A tyrosine on one of the target's strands lies against a loop of the binder, which touches it with several residues at once. The target is orotate phosphoribosyltransferase from a DPANN group archaeon, possibly just one domain of it, and the binder is a 68-residue minibinder. The structures here are modelled, so every effect on binding is a prediction, not a measurement.

Here is the target: MQSSRHQIARTLLRIGAVTLSPDKPYLYVSGGRGPIYCDNRLLLGYPHDRNYVRDQFIELMQRNHLDCDVIAGIATAGIPHAAWLADKLNKPMVYVRSAAKQHGKQNIIDGPLAAHQRVILIEDLINTGASSIAAADAVRGAGGIVVACVAIMTYNLVTAKEAFAQAKCPLFTLTDIEALLDVALQEKRITPAQRDLVLRWQQDPPNWAKKEGFA

And here is the starting binder: MRIVIDLSDVSEAEQLRFFAQLREREAAGDLEILSPMGAGPSGNIELEINPGVELDIPPAARVRIAAR

Computed backbone of the complex, before any changes:
Amino acid sequence: MQSSRHQIARTLLRIGAVTLSPDKPYLYVSGGRGPIYCDNRLLLGYPHDRNYVRDQFIELMQRNHLDCDVIAGIATAGIPHAAWLADKLNKPMVYVRSAAKQHGKQNIIDGPLAAHQRVILIEDLINTGASSIAAADAVRGAGGIVVACVAIMTYNLVTAKEAFAQAKCPLFTLTDIEALLDVALQEKRITPAQRDLVLRWQQDPPNWAKKEGFA
Amino acid sequence: MRIVIDLSDVSEAEQLRFFAQLREREAAGDLEILSPMGAGPSGNIELEINPGVELDIPPAARVRIAAR
Repeated sequence: MQSSRHQIARTLLRIGAVTLSPDKPYLYVSGGRGPIYCDNRLLLGYPHDRNYVRDQFIELMQRNHLDCDVIAGIATAGIPHAAWLADKLNKPMVYVRSAAKQHGKQNIIDGPLAAHQRVILIEDLINTGASSIAAADAVRGAGGIVVACVAIMTYNLVTAKEAFAQAKCPLFTLTDIEALLDVALQEKRITPAQRDLVLRWQQDPPNWAKKEGFA
Repeated sequence: MRIVIDLSDVSEAEQLRFFAQLREREAAGDLEILSPMGAGPSGNIELEINPGVELDIPPAARVRIAAR
């Protein structure tokens, strides 16, 4: 039996939007290393698949009783998905972008947002959650009510779970790293030992490379 | 200006130094790192660089200006 979580995961692996390299980890711009790379911008090139993603956002929102006055795309990767979703739902849209690194961590909302409007934030990937939480803070600072953040995928990192809980920002995702690993194992893209190696990264990303002998 | 930098032949130590430079310059507002996590499976990193910005690019890296 195949869930929608697993269908999204299969799509991301098939088009190469997510890749796994547990034995030759990626070197991240942050300076860390990890066994997974996600670039969901590849969905932009696959109209059938990105329409399926849109429809799955709607189903996820309905299943969880999420409603809003405004859809907010988190720049940059979340904006297209927010636009397609807002169009399908016939709802107003804004987007939140990082502005003015000279002014610290201020995010700017582009588009009209009024006080007390209920907002759902749309993101493509939840890594640490920092960008999503910053966007939630910007919406709250403008007087909006953050209903939830809804994203395509999460790594389900402990720090991300803690950050969303502390921010009191509910998080819902179409898929996650566990579903990706289930599919990758089933399709023999990874071995059970490689799956376990990725799960150890998930538990402690900053120390994983050293513990596993890659640093 | 958008550029693509192929880091495939750049040592890990040099990539780490380069990434630190990129983070510093992005924080200063001189550029934007467009690649989501770093050099992906292709070995490429994409940047949007403001006019007049100069980078200390590793000698083994290959740079091209991305088409519009």

That tyrosine is the target's Y37. The binder's loop from 36 to 41 runs past it, while the binder's first helix lies along target residues 27 to 33. Each trial makes one or more swaps in the best design so far, which we call the parent.

## Trial 1: position 16

We begin with L to Y at position 16, in the binder's first helix, where leucine packs against the target's L27 and G31. The predicted standing of this swap is level with the parent, which stays. Tyrosine touches the same two residues, so its ring and hydroxyl apparently add nothing useful.

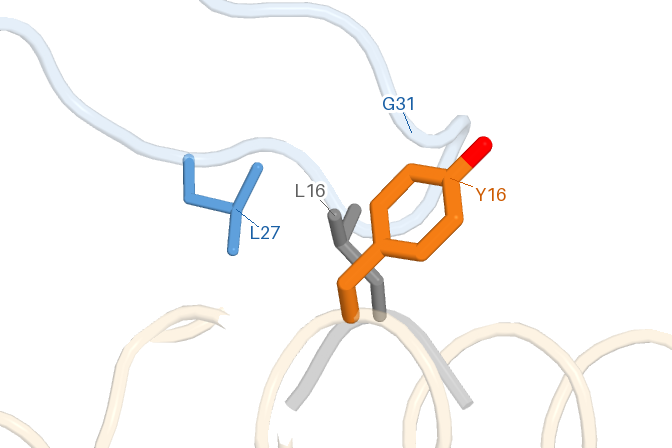
L to Y at binder position 16 beside target L27 and G31, with the old side chain gray, the new one orange and target residues blue. The close-ups each come from a single predicted structure, whose polar contacts are dashed; the text follows the consensus of the predictions, so the two can differ.

## Trial 2: position 37

Next is M to Q at position 37, in the binder's loop. Methionine rests against the target's Y28, Y37 and Y155, and its backbone hydrogen bonds to the backbone of V29. The change increases predicted affinity, and this design becomes the parent.

Glutamine keeps that backbone bond and the packing on target Y28 and Y37. It now hydrogen bonds to Y155 and to the backbone of C38. The likely lesson is that this aromatic niche also holds polar partners, which an amide of about methionine's length can satisfy.

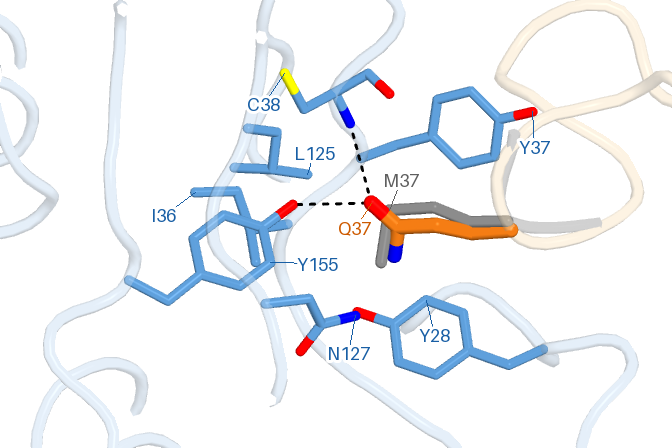
M to Q at binder position 37, among target residues including Y28, Y37, C38 and Y155.

## Trial 3: position 27

Now take A to S at position 27, a helix alanine that only grazes the target's K101. Set against the parent, the variant is indistinguishable in modelled binding, and we leave it behind. Serine makes no lasting contact, suggesting there is little at stake here.

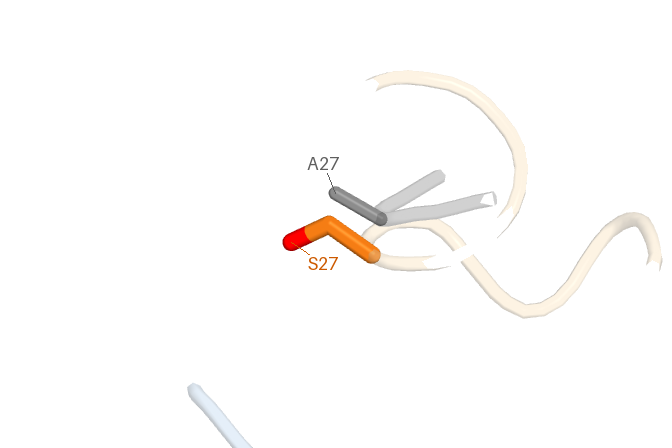
A to S at binder position 27, with no target residue near enough to draw.

## Trial 4: positions 12, 25 and 34

Three swaps come together: E to D at position 12, R to K at position 25, and L to I at position 34. In the helix, E12 forms a salt bridge with the target's R33, and R25 has no regular partner. The loop's L34 brushes target R41. The computed verdict is a probable improvement, and all three enter the parent.

Aspartate keeps the salt bridge and adds packing on target L27, while the other two positions behave as before. A shorter acid may sit more snugly here, but we cannot credit any one swap.

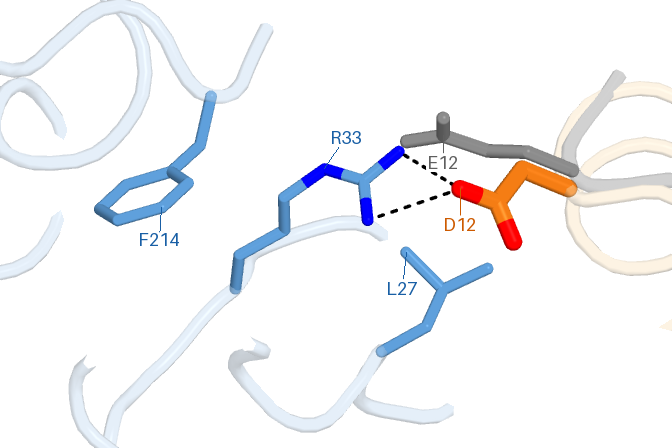
E to D at binder position 12, with target L27, R33 and F214.

## Trial 5: position 40

Here we have G to T at position 40, a loop glycine in faint contact with the target's Y26 and Y37. The variant is predicted to underperform the parent and is dropped. Threonine only skims target Y37. The contacts explain little, though a side chain that branches right beside the backbone may restrict the loop's shape.

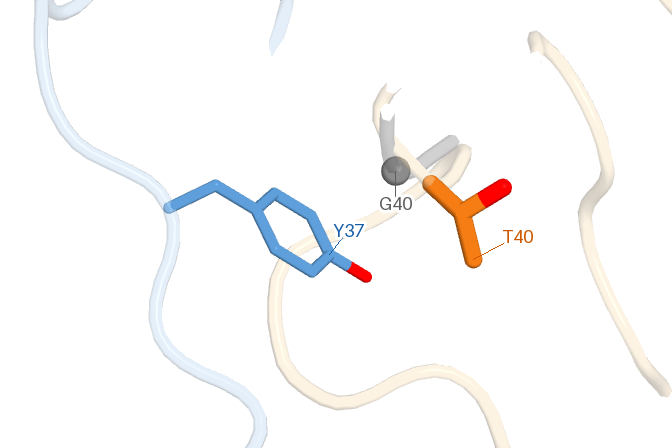
G to T at binder position 40, next to target Y37.

## Trial 6: position 36

In the same loop comes P to G at position 36, where proline packs against the target's Y37 and D39. This change decreases predicted affinity, so proline stays. Glycine has no stable hold on the target, and new packing of binder R23 and I33 on target V29 does not compensate. Proline probably supplies both a contact surface and stiffness.

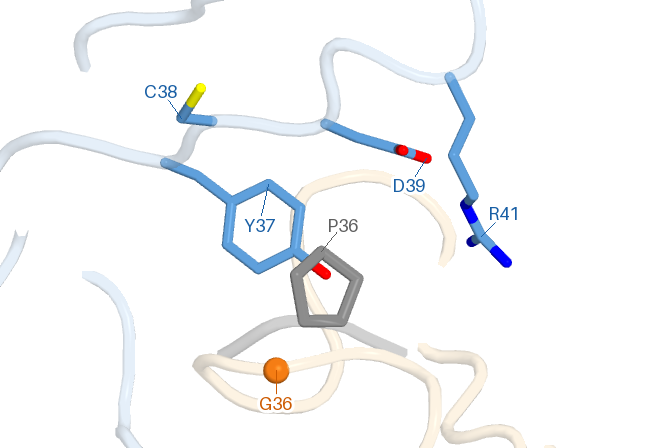
P to G at binder position 36, with target Y37, C38, D39 and R41.

## Trial 7: positions 16, 37 and 41

This trial combines L to R at position 16, Q to V at position 37, and P to E at position 41. L16 lies on the target's L27 and G31, Q37 hydrogen bonds to V29, C38 and Y155 while packing on two tyrosines, and P41 sits against target T19, Y26 and Y37. Modelled binding is far inferior to the parent's, and the set is rejected.

The variant has no reliable placement on the target, so we have no new contacts to read. Two nonpolar contacts become charged, and valine cannot make glutamine's side-chain hydrogen bonds. Any or all of these could be responsible.

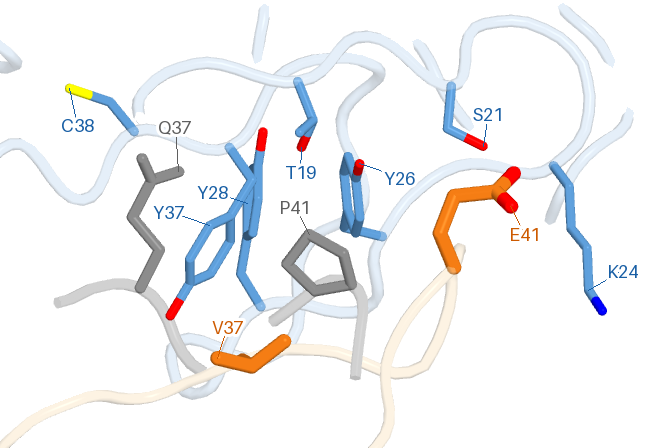
Q to V at binder position 37 and P to E at 41, laid onto the parent's pose near target T19, Y26, Y28, Y37 and C38.

## Trial 8: position 39

Consider A to P at position 39, a loop alanine lightly touching the target's Y26, L27 and Y37. The prediction is a probable improvement, and proline joins the parent. It merely brushes target L27 and Y37, so added contact is not the explanation. Its ring may instead hold the loop in a shape suited to binding.

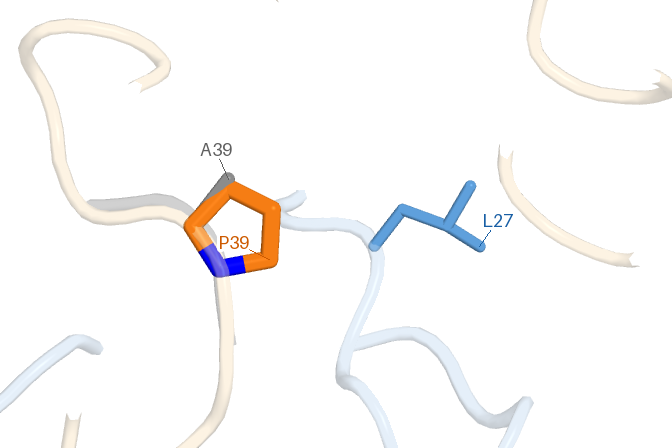
A to P at binder position 39, beside target L27.

## Trial 9: positions 33, 36 and 46

The swaps are I to L at position 33, P to S at position 36, and E to K at position 46. On the binder's strands, I33 grazes the target's V29 and E46 forms a salt bridge with its R41. P36 packs on target Y37 and D39. The set is predicted to fall far short of the parent, and we discard it.

Leucine packs on target V29, but serine gives up proline's contacts and just brushes V29. Lysine loses the salt bridge, putting a positive charge where an acid met arginine. Both losses are plausible causes, though we cannot divide the blame.

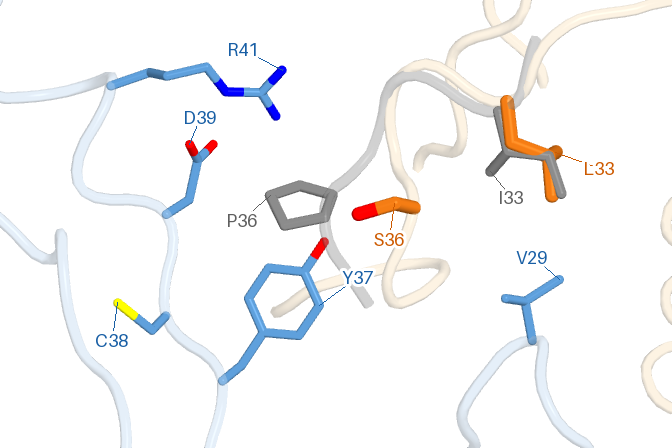
P to S at binder position 36 and I to L at 33, with target V29, Y37, C38, D39 and R41.

## Trial 10: positions 40, 44 and 59

Now we have G to N at position 40, N to E at position 44, and P to A at position 59. G40 lightly touches the target's Y37, while N44 on a strand and P59 in a loop have no consistent contact. Together they leave predicted affinity about unchanged, and the parent stands. Asparagine packs on target Y37, and the other two remain uninvolved. Position 40 apparently can accept a side chain, despite the threonine result.

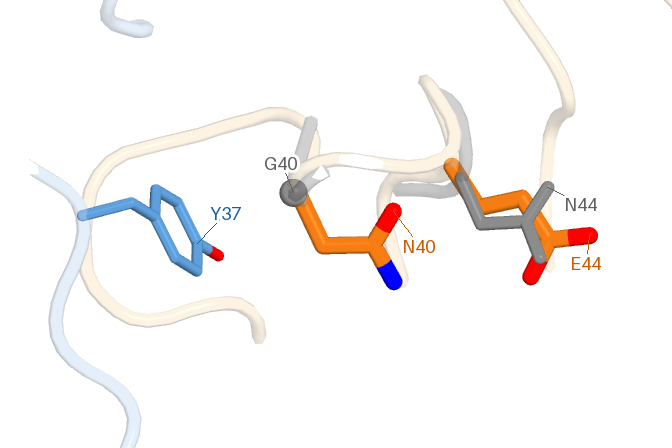
G to N at binder position 40 and N to E at 44, with target Y37.

## Trial 11: position 26

Back in the helix is E to D at position 26, where glutamate has no steady target partner. Modelled binding is indistinguishable from the parent's, so glutamate stays. The aspartate's backbone hydrogen bonds to target K101, a peripheral contact that seems worth little.

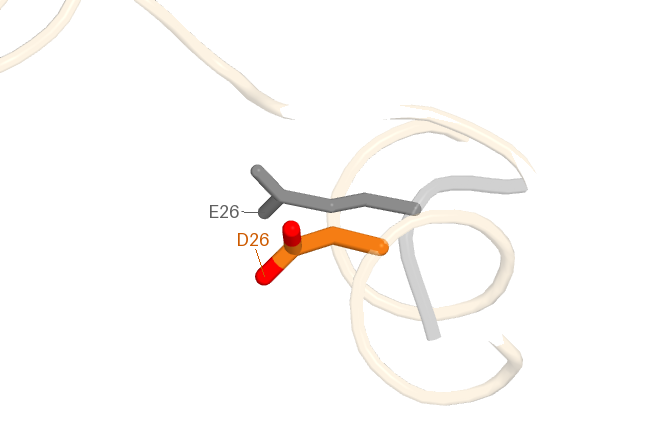
E to D at binder position 26, with no target residue within drawing range.

## Trial 12: position 27

Next door is A to N at position 27, the alanine that grazes the target's K101. The computed verdict is a probable wash, and the swap is not kept. Asparagine brushes target K101 and Q102. As with serine, the position seems too marginal to matter.

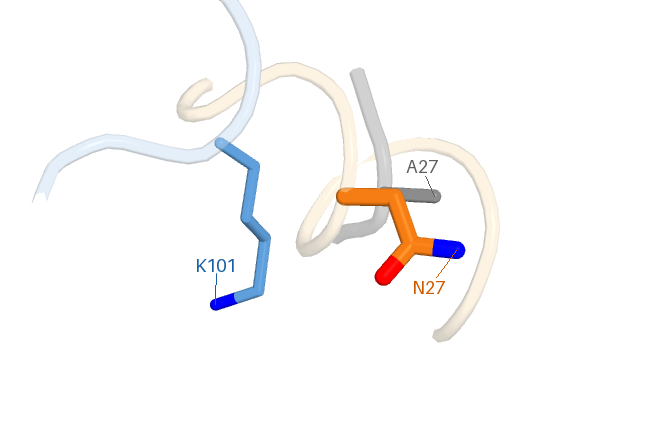
A to N at binder position 27, near target K101.

## Trial 13: position 39

We turn to P to Y at position 39, where proline lightly touches the target's L27 and Y37. The variant is predicted to underperform the parent by a large margin, so proline remains. Tyrosine only skims target L27, V29 and Y37, and binder Q37 loses its packing on target Y28. The bulky ring, or the loss of proline's constraint, probably disturbs the loop.

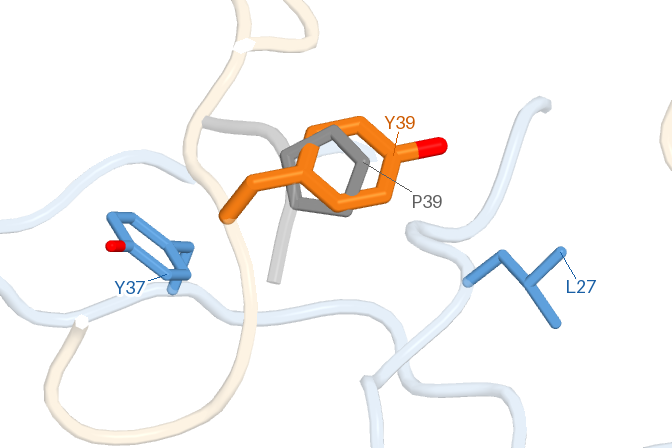
P to Y at binder position 39, with target L27 and Y37.

## Trial 14: positions 24, 26 and 40

This set is E to R at position 24, E to D at position 26, and G to N at position 40. Neither helix glutamate has a lasting target contact, and the glycine grazes target Y37. Predicted affinity is essentially unaltered, and nothing is carried forward.

Arginine finds no partner, aspartate forms a salt bridge with target K105, and asparagine packs on target Y37. Binder R23 and Q37 also gain hydrogen bonds to the target backbone, at S30 and I36 respectively. A longer list of contacts need not mean tighter predicted binding.

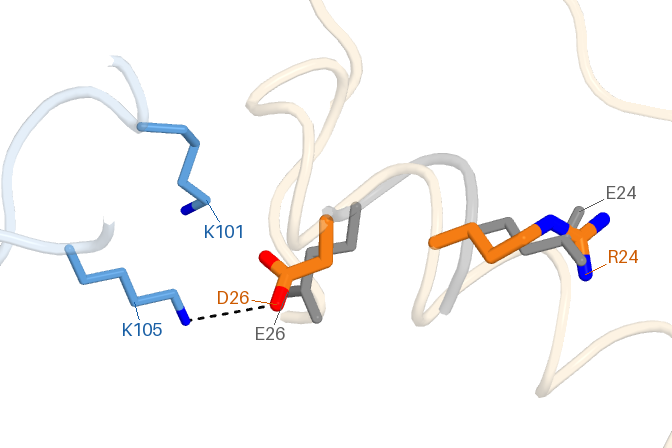
E to D at binder position 26 and E to R at 24, with target K101 and K105.

## Trial 15: positions 12, 28 and 39

Take D to H at position 12, A to Q at position 28, and P to G at position 39. D12 packs on the target's L27 and pairs with its R33, the helix residue A28 has no regular contact, and P39 brushes target L27 and Y37. Modelled binding is far inferior, and we keep the parent.

Histidine retains the packing but loses the salt bridge, and glutamine finds no partner. Glycine makes a backbone-to-backbone hydrogen bond with target L27, and binder I33 gains packing on target V29. The missing charge pair and a looser loop may outweigh these gains, but neither is tested alone.

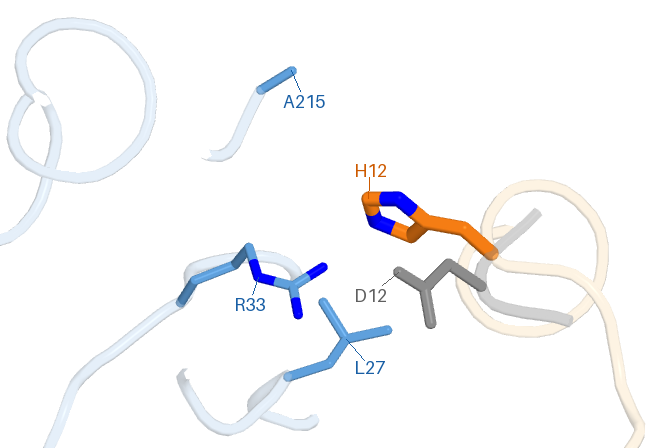
D to H at binder position 12, with target L27, R33 and A215.

## Trial 16: position 40

Here G to N at position 40 stands alone, replacing the glycine that skims the target's Y37. The prediction is a probable wash, and glycine stays. Asparagine packs on target Y37, and binder Q37 gains a hydrogen bond to the backbone of target I36. Asparagine adopts glycine-like backbone angles more readily than threonine does, which may explain why it is tolerated.

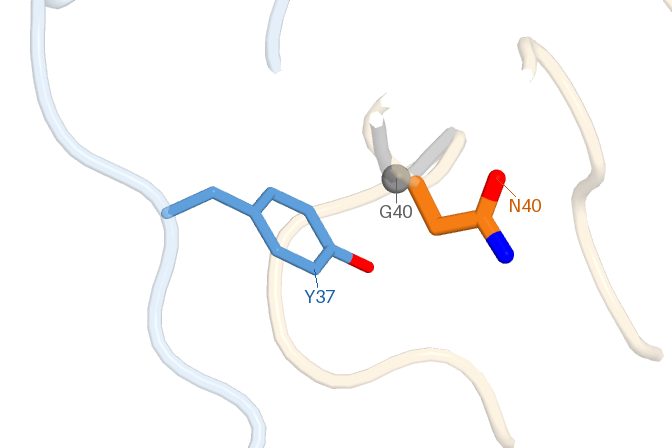
G to N at binder position 40, against target Y37.

## What the target wants

The best design is the one from trial 8: MRIVIDLSDVSDAEQLRFFAQLREKEAAGDLEIISPQGPGPSGNIELEINPGVELDIPPAARVRIAAR

It carries D12, K25, I34, Q37 and P39. Its interface is modelled with confidence, and it is predicted to bind far better than the start.

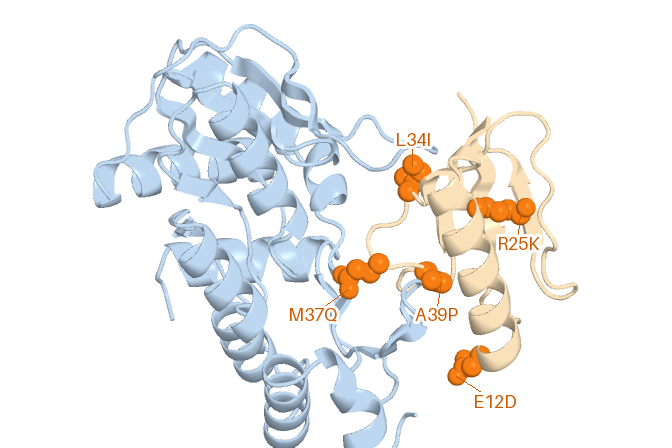
The final complex, with the target pale blue, the binder pale orange and the side chains that differ from the start as orange spheres.

The predictions favor a firm, compact binder loop against the target's tyrosines. Keep proline at 36 for packing and at 39, probably for shape. Put glutamine at 37, where it packs and also hydrogen bonds to target C38 and Y155. Binder G38, whose backbone bonds to target Y37, and P41, which packs on T19, Y26 and Y37, complete this contact, though neither is varied alone.

On the helix, the models place binder Q15, L16 and F19 over target L27, with leucine or tyrosine serving about equally at 16, while R23 bonds to the backbone of target V29. They also favor keeping acids at binder positions 12 and 46, opposite target R33 and R41, although that evidence comes from combined swaps.

The predictions argue against glycine at 36, tyrosine at 39 and threonine at 40, and more tentatively against charges at 16 and 41. Extra contacts from the helix's edge to the target's lysines bring no predicted gain.